# Binder recognition of a ribonuclease P protein

The target is the protein component of ribonuclease P from a bacterium of the candidate phyla: MLARQYRLKSSRDISRVFRTGRFGRSDSLLVKAAPNHLAYSRAVVVVSKKVDKRAVVRNRNRRRLVAELNKRWQTVRPGYDIVITVRADLAETDLAELQQQLSRSLAKAQVIAED

The starting design is a 94-residue minibinder: QPPPELSDEELEALLDELEESLEALEQNPNIPNSVEIFERMLAAIQYIDKRIKRNRRLRKRLDKAWRRMMALLPEFYDFGDEDEDEEEEEEEEQ

Co-folded model of the target and the binder:
Amino acid sequence: MLARQYRLKSSRDISRVFRTGRFGRSDSLLVKAAPNHLAYSRAVVVVSKKVDKRAVVRNRNRRRLVAELNKRWQTVRPGYDIVITVRADLAETDLAELQQQLSRSLAKAQVIAED
Amino acid sequence: QPPPELSDEELEALLDELEESLEALEQNPNIPNSVEIFERMLAAIQYIDKRIKRNRRLRKRLDKAWRRMMALLPEFYDFGDEDEDEEEEEEEEQ
């Protein structure tokens, strides 16, 4: 789970990211990101209700993606508000594929720092 | 010479379609394909937003439509329960 300061919570800020954000897409993920003018980035993971009507399934998907995002949070560029949408059930996506999809979508949204 | 732009009449027609979809989802967010419809509306907002030039009336219509869409957002996206997530990450001390 992300530390509290890195959690994007404000509906106003989330709305802004949805409306103006640069996006990066992979098979199961959509990342939208917009500058926030803070010294650090914030993120929220949301799950599309088309993934499954049952909240327990959606929460499992969200928690799995949050865990992978947290593991790599140090690679995320500072100064962005980020909304990551899970668009397909991740139950049959193995860990390596999920990590690759997350990296690809973050890179396409230009929020990963690389050397 | 600049590339062709959409006319205000064309932009108004797109806004009319967007507003019709909004009314349908506001009446019943569970109609068939409602999530796909909402996602197409999100794309339409960005498409129109980039093409409105110096037309304050159209910009105000789009902004109002956007606020209406954001009120529907929880019907289509699950932001989860932060308190539940925190409880699951905390372990009992032994």
């Amino acid at each position: 789970m992300l530390a509290r300061q890195y959690r994007l919570k404000s509906s106003r800020d989330i709305s802004r990211v949805f409306r103006t954000g640069r996006f990066g897409r992979s098979d199961s993920l959509l990342v939208k990101a917009a500058p926030n003018h803070l010294a650090y980035s914030r993120a929220v993971v949301v799950v599309s209700k088309k993934v499954d009507k049952r909240a327990v399934v959606r929460n499992r998907n969200r928690r799995r993606l949050v865990a992978e995002l947290n593991k790599r949070w140090q690679t995320v560029r500072p100064g962005y508000d980020i909304v990551i949408t899970v668009r397909a059930d991740l139950a049959e996506t193995d860990l390596a594929e999920l990590q690759q999809q997350l990296s690809r979508s973050l890179a396409k949204a230009q929020v990963i720092a690389e050397d | 010479q600049p590339p062709p732009e959409l006319s205000d009449e064309e932009l108004e027609a797109l806004l009319d379609e967007l507003e019709e979809s909004l009314e349908a989802l506001e009446q019943n967010p569970n109609i068939p394909n409602s999530v796909e419809i909402f996602e197409r509306m999100l794309a339409a907002i960005q498409y129109i937003d980039k093409r409105i030039k110096r037309n304050r009336r159209l910009r105000k219509r789009l902004d109002k439509a956007w606020r209406r869409m954001m009120a529907l957002l929880p019907e289509f996206y699950d932001f989860g329960d932060e308190d539940e997530d925190e409880e699951e990450e905390e372990e009992e001390e032994q």

The site is rich in basic residues. Target helices supply R19, K49, K50, R58, R62 and R63, and loops add R4, R7, K9 and R87. Among these charges lies a more hydrophobic surface formed by the target's helical I14 and F18 and its strand residues L30, V46 and V47. The binder meets the site with helices 2 and 3, the loop that follows them, and an acidic helix 4.

All structures and binding effects described here are computed predictions, not measurements. Each variant is made from, and compared with, the baseline, the best design up to that point. Swaps are always in the binder.

## 1. Q46T/E89Q

This variant is a poorer predicted binder. In helix 2, Q46 lies against target R19 and hydrogen-bonds to the backbones of target F18 and R19; the shorter threonine keeps only the bond to R19. In helix 4, the swap at 89 removes a charge and loosens contact with target M1, and nearby binder D85 loses its salt bridge to target R62. Either swap could be responsible, and neither is kept.

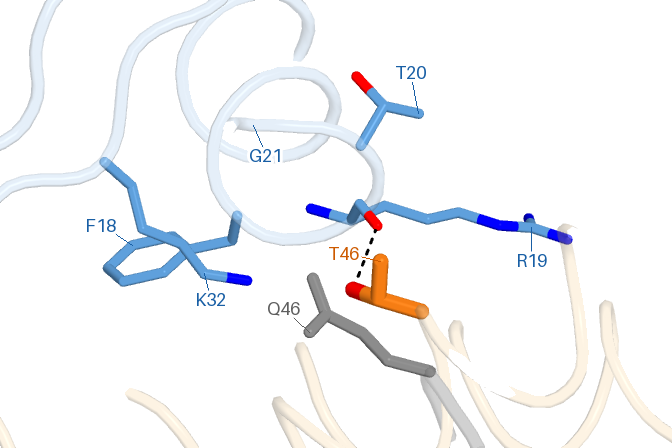
Q46T near target F18, R19, T20, G21 and K32, with the old side chain gray, the new one orange and target residues blue. In every panel, a dashed line is a polar contact in that particular model; a bond that most other predictions lack is treated as absent in the text.

## 2. E39Y

Predicted affinity decreases. E39, in helix 2, forms salt bridges with target K50 and R87, whereas the neutral tyrosine rests on target L30. Binder Y77 also loses contact with target F18, and binder D85 with target M1. In this setting, the new hydrophobic contact apparently does not repay what is lost, and the starting design remains the baseline.

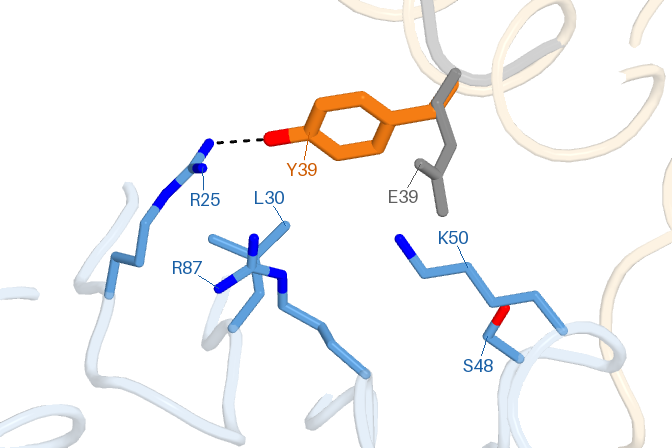
E39Y with target L30, S48, K50 and R87.

## 3. G80E

The variant ranks far lower. G80, in the loop after helix 3, only grazes target N59 and R62, yet with glutamate here no reliable bound arrangement emerges. Such slight contacts do not explain the result. The loop may need a backbone conformation that glycine adopts easily, or may lack room for a side chain.

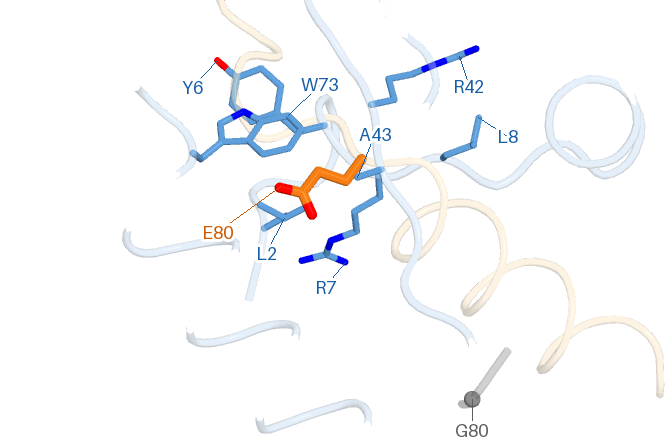
G80E, with the variant laid onto the earlier design's pose and target L2, Y6, R7 and L8 among the residues drawn.

## 4. F79M

This swap is predicted to be severely damaging. F79, in the same loop, sits against target I14 and V46, and the methionine variant cannot be placed on the target with confidence. Methionine is also hydrophobic, but it is flexible and lacks a flat face, which suggests that this patch needs the shape of the ring as well as its nonpolar character.

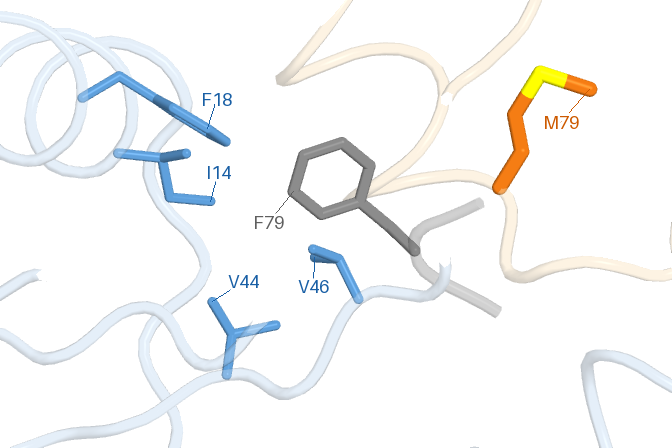
F79M, laid onto the earlier design's pose, beside target I14, F18, V44 and V46.

## 5. E86W

The variant is expected to be a much weaker binder. E86, in helix 4, forms a salt bridge with target R4. Tryptophan gives this up and leans on target L2 and R7, while binder D85 loses contact with target M1. A large nonpolar surface seems a poor substitute for a negative charge beside the target's basic N-terminal segment.

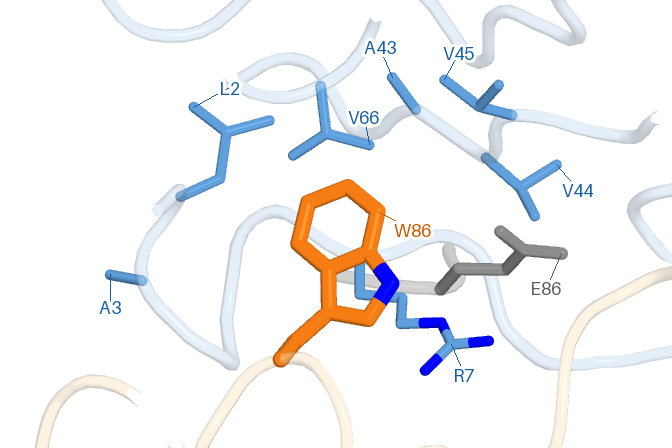
E86W near target L2, A3 and R7, with the old binder laid onto the new pose.

## 6. W66F

Predicted affinity increases. W66, in helix 3, covers target F18 and R19 and hydrogen-bonds to target S15. Phenylalanine cannot form that bond but fits against all three residues. Binder M70 now reaches target F18, and binder Q46 adds contact with target T20 and a hydrogen bond to the backbone of G21.

The smaller ring may let helices 2 and 3 settle more closely around the target helix. The gain comes even though binder E39 loses its salt bridge to target K50 and binder Y77 leaves target F18. W66F is carried forward as the baseline.

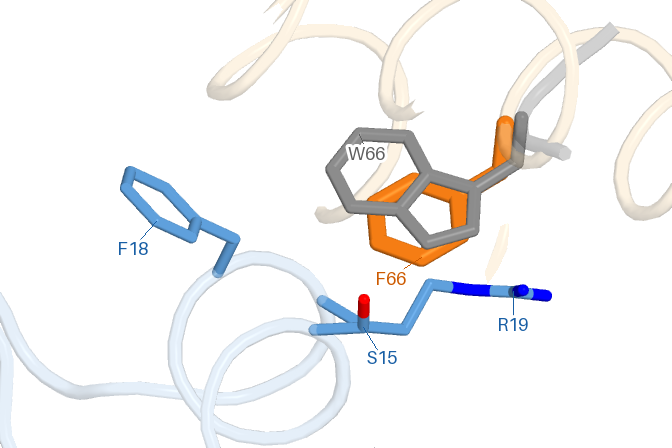
W66F with target S15, F18 and R19.

## 7. D81S/E93F

The pair is predicted to be tolerated, with essentially no change in rank. D81, in the loop, merely brushes target R62, and serine makes no lasting contact. Position 93, at the end of helix 4, stays clear of the target with either side chain. These charges probably contribute little, and the baseline stands.

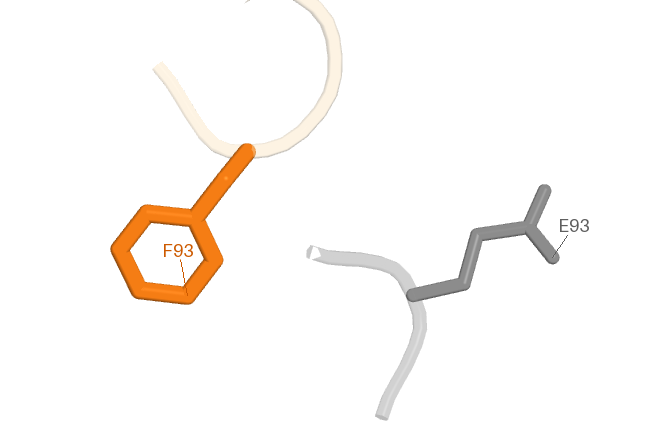
E93F, with the old binder laid onto the new pose and no target residue close enough to draw.

## 8. L73Y/F76I

This variant is a far poorer predicted binder. Both positions lie late in helix 3, where L73 touches target F18 and F76 forms a backbone-to-backbone hydrogen bond with target K49. After the swaps, the model finds no dependable binding mode. Tyrosine might crowd F18, or the β-branched isoleucine might distort the helix end, but the two effects cannot be separated.

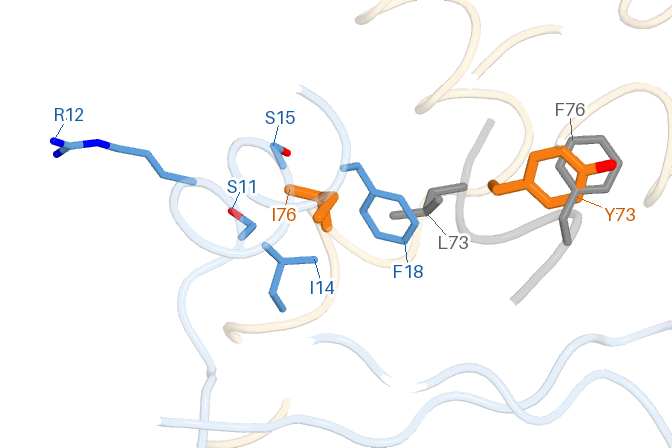
L73Y/F76I, laid onto the earlier design's pose, near target S11, I14, S15 and F18.

## 9. D78P

The swap ranks lower. In the loop, D78 pairs its backbone with that of target strand residue V47, while its side chain lies along target R58 and forms a salt bridge with it. Proline, which has neither a backbone NH nor a charge, loses these interactions and touches target K49 instead. The hydrogen bond from the backbone of binder P74 to K49 also disappears. Binder E39 and Y77 regain their contacts with target K50 and F18, but this apparently cannot make up for the loosened loop.

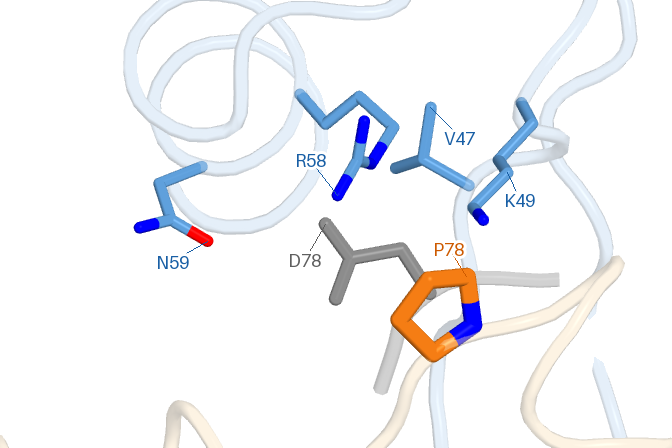
D78P with target V47, K49, R58 and N59.

## 10. P74Q

Predicted affinity is about the same. P74, in helix 3, hydrogen-bonds to target K49 through its backbone, and glutamine does likewise. Binder Y77 recovers contact with target F18 as binder Q46 loses contact with target T20. The side chain at 74 probably matters little so long as the backbone stays in place. The swap is not adopted.

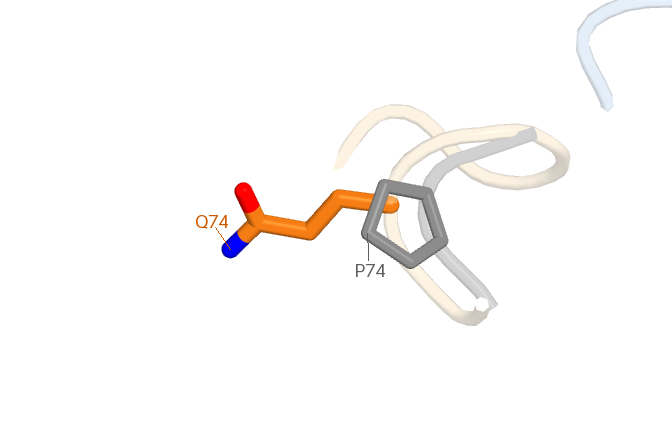
P74Q, with no target residue near enough to be shown.

## 11. D78E/E93Q

The variant ranks level with the baseline. Glutamate at 78 preserves the backbone bond to target V47 and the salt bridge to target R58, and adds some contact with V47. Position 93 still has no stable partner. Set beside D78P, this suggests that a free backbone NH and an acidic group matter more than side-chain length. New salt bridges from binder D83 to target R7 and K9 bring no evident net benefit, and neither swap is kept.

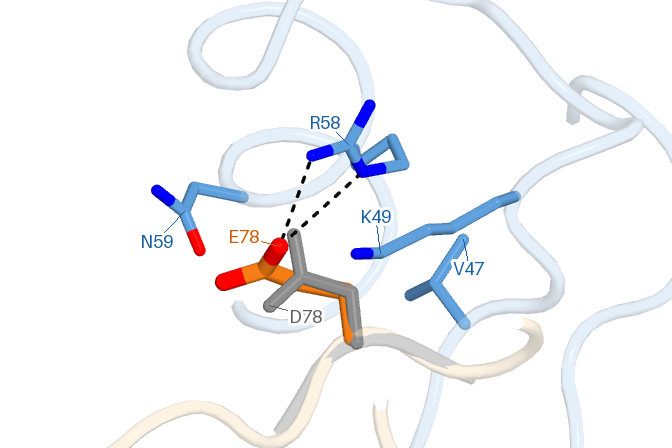
D78E with target V47, K49, R58 and N59.

## 12. E39Y/Y77F

This combination is predicted to be advantageous. Position 39 trades its salt bridge with target R87 for a tyrosine that lies on target F23 and L30 and hydrogen-bonds to target T85. In the loop, phenylalanine at 77 keeps the contacts with target V46 and T85 but not S48.

Nearby contacts shift too. Binder Q46 exchanges its hydrogen bonds to the backbones of target F18 and R19 for bonds to the T20 backbone and to K32. Target K50 loses contact with binder V35 but gains a hydrogen bond from the backbone of binder N30.

E39Y alone ranked lower in variant 2, so its context seems to matter. Removing the hydroxyl at 77 may make room for Y39 beside target T85, and in the W66F baseline E39 had already lost its bridge to target K50. Y77F is not tested alone, so the credit cannot be divided. Both swaps join W66F in the baseline.

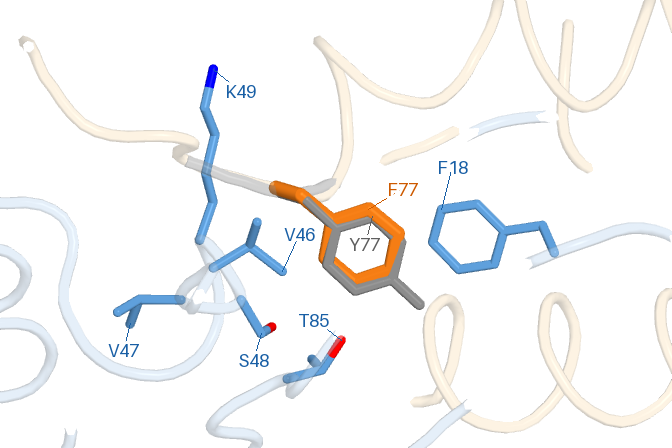
Y77F with target F18, V46, S48 and T85.

## 13. E90M

Predicted affinity is essentially unchanged. Neither glutamate nor methionine at this helix 4 position holds a contact with the target, so the lost charge probably had little role. Binder E89 picks up a salt bridge with target R4 without lifting the rank, and the baseline stays.

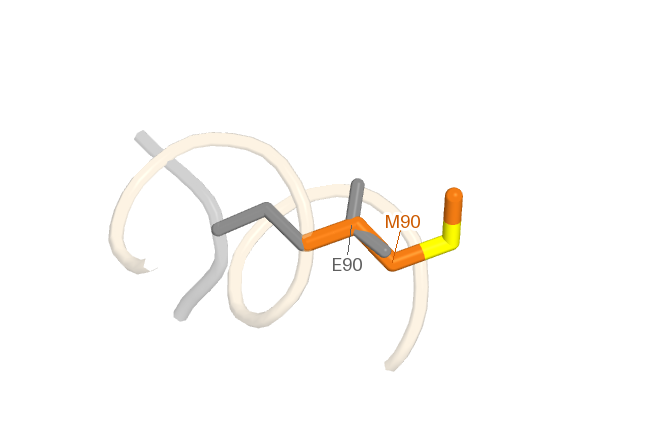
E90M, with no target residue within drawing range.

## 14. D83A

The swap is predicted to be tolerated but offers no gain, and is set aside. D83, early in helix 4, has no persistent target partner in the baseline, and alanine has none either. Its charge appears dispensable, consistent with the lack of benefit when it formed salt bridges in variant 11.

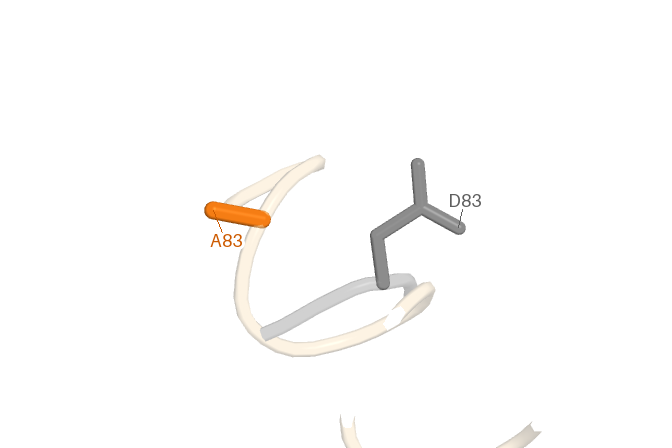
D83A, with no target residue close enough to appear.

## 15. I31A/D81P

This variant is expected to bind about as well as the baseline. Loop residue 31 hydrogen-bonds to target K50 through its backbone, which alanine does as well as isoleucine. Proline at 81 replaces a glancing contact with target R62 by resting on target N59, and binder F77 gains contact with target S48. Position 81 thus seems permissive, having accepted both serine and proline. Neither swap is carried forward.

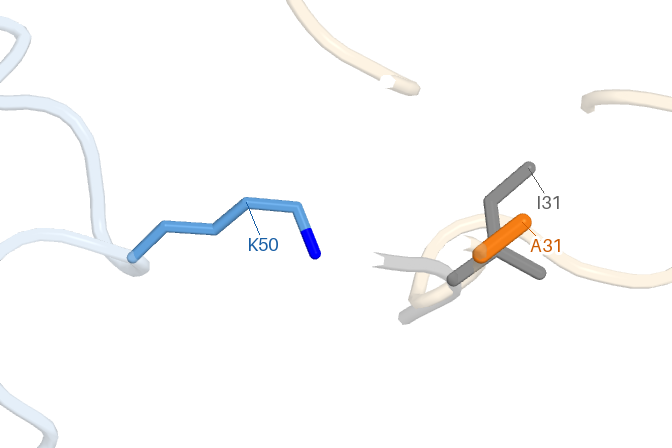
I31A beside target K50.

## 16. E86S

Predicted affinity decreases sharply. The short, neutral serine loses the salt bridge to target R4 and finds no other lasting partner. Since bulky tryptophan also fared badly here, the likely common cause is the missing carboxylate rather than side-chain size.

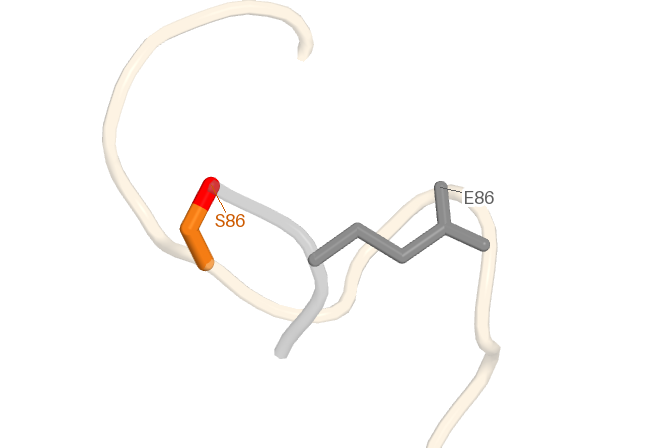
E86S, with the old binder laid onto the new pose and no target residue near enough to draw.

## 17. F66K

The variant is expected to be a far weaker binder. F66 lies against target S15, F18 and R19, and with lysine in its place no trustworthy complex is predicted. Lysine removes the aromatic face shared by phenylalanine and tryptophan and would bring a positive charge close to R19. Both changes plausibly contribute.

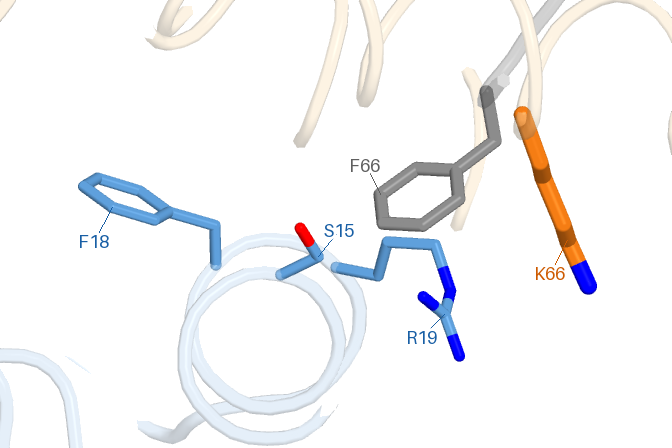
F66K with target S15, F18 and R19.

## 18. M70A

This swap is predicted to be highly damaging. M70, one helical turn from binder F66, contacts target S15 and F18, and the alanine variant has no well-defined position on the target. A methyl group probably cannot span the distance, leaving a gap in the hydrophobic cluster around F18.

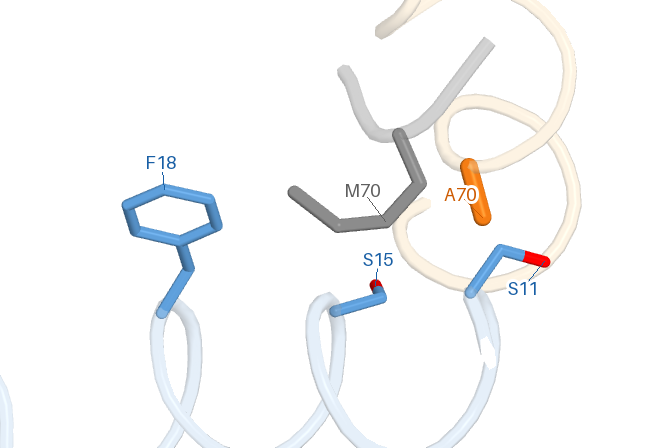
M70A with target S11, S15 and F18.

## The resulting design

The best design is variant 12, which carries E39Y/W66F/Y77F. It is a better predicted binder than the starting design, and its interface is modelled with confidence.

Its sequence is: QPPPELSDEELEALLDELEESLEALEQNPNIPNSVEIFYRMLAAIQYIDKRIKRNRRLRKRLDKAFRRMMALLPEFFDFGDEDEDEEEEEEEEQ

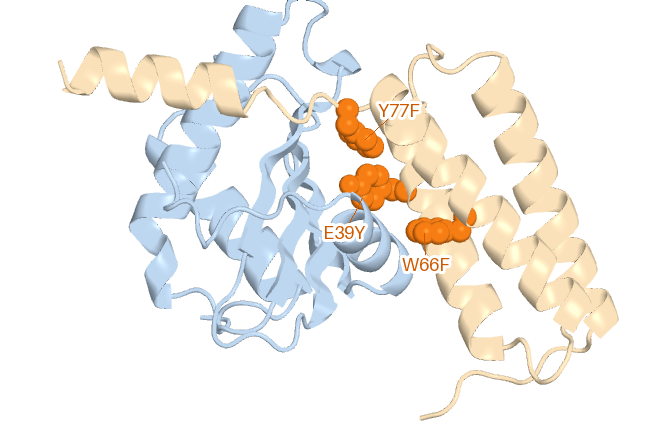
The whole final complex, with the target pale blue, the binder pale orange and the side chains that differ from the start as orange spheres.

## What the target asks of a binder

The predictions favor a closely fitted hydrophobic center. Binder L42, F66, M70 and L73 surround target F18, and binder F79 covers target I14 and V46. Position 66 does best with phenylalanine among the residues tried, 70 appears to need a long nonpolar side chain, and 79 prefers its ring to methionine. Tyrosine at 39, against target F23, L30 and T85, is favored when accompanied by F66 and F77.

The predictions also favor preserving the path of the binder backbone, which bonds to target K49 from positions 74 and 76 and to target V47 from position 78. Position 78 accepts either aspartate or glutamate opposite target R58, and glycine is best retained at 80. Glutamine at 46 supplies hydrogen bonds near target T20 and K32, though its contribution is not isolated.

Negative charge is favored where it has a definite partner, most clearly binder E86 with target R4. The acids at 81, 83, 90 and 93 appear replaceable. The changes to avoid are a neutral residue at 86, lysine at 66, alanine at 70, proline at 78, methionine at 79, glutamate at 80, and the pairs L73Y/F76I and Q46T/E89Q.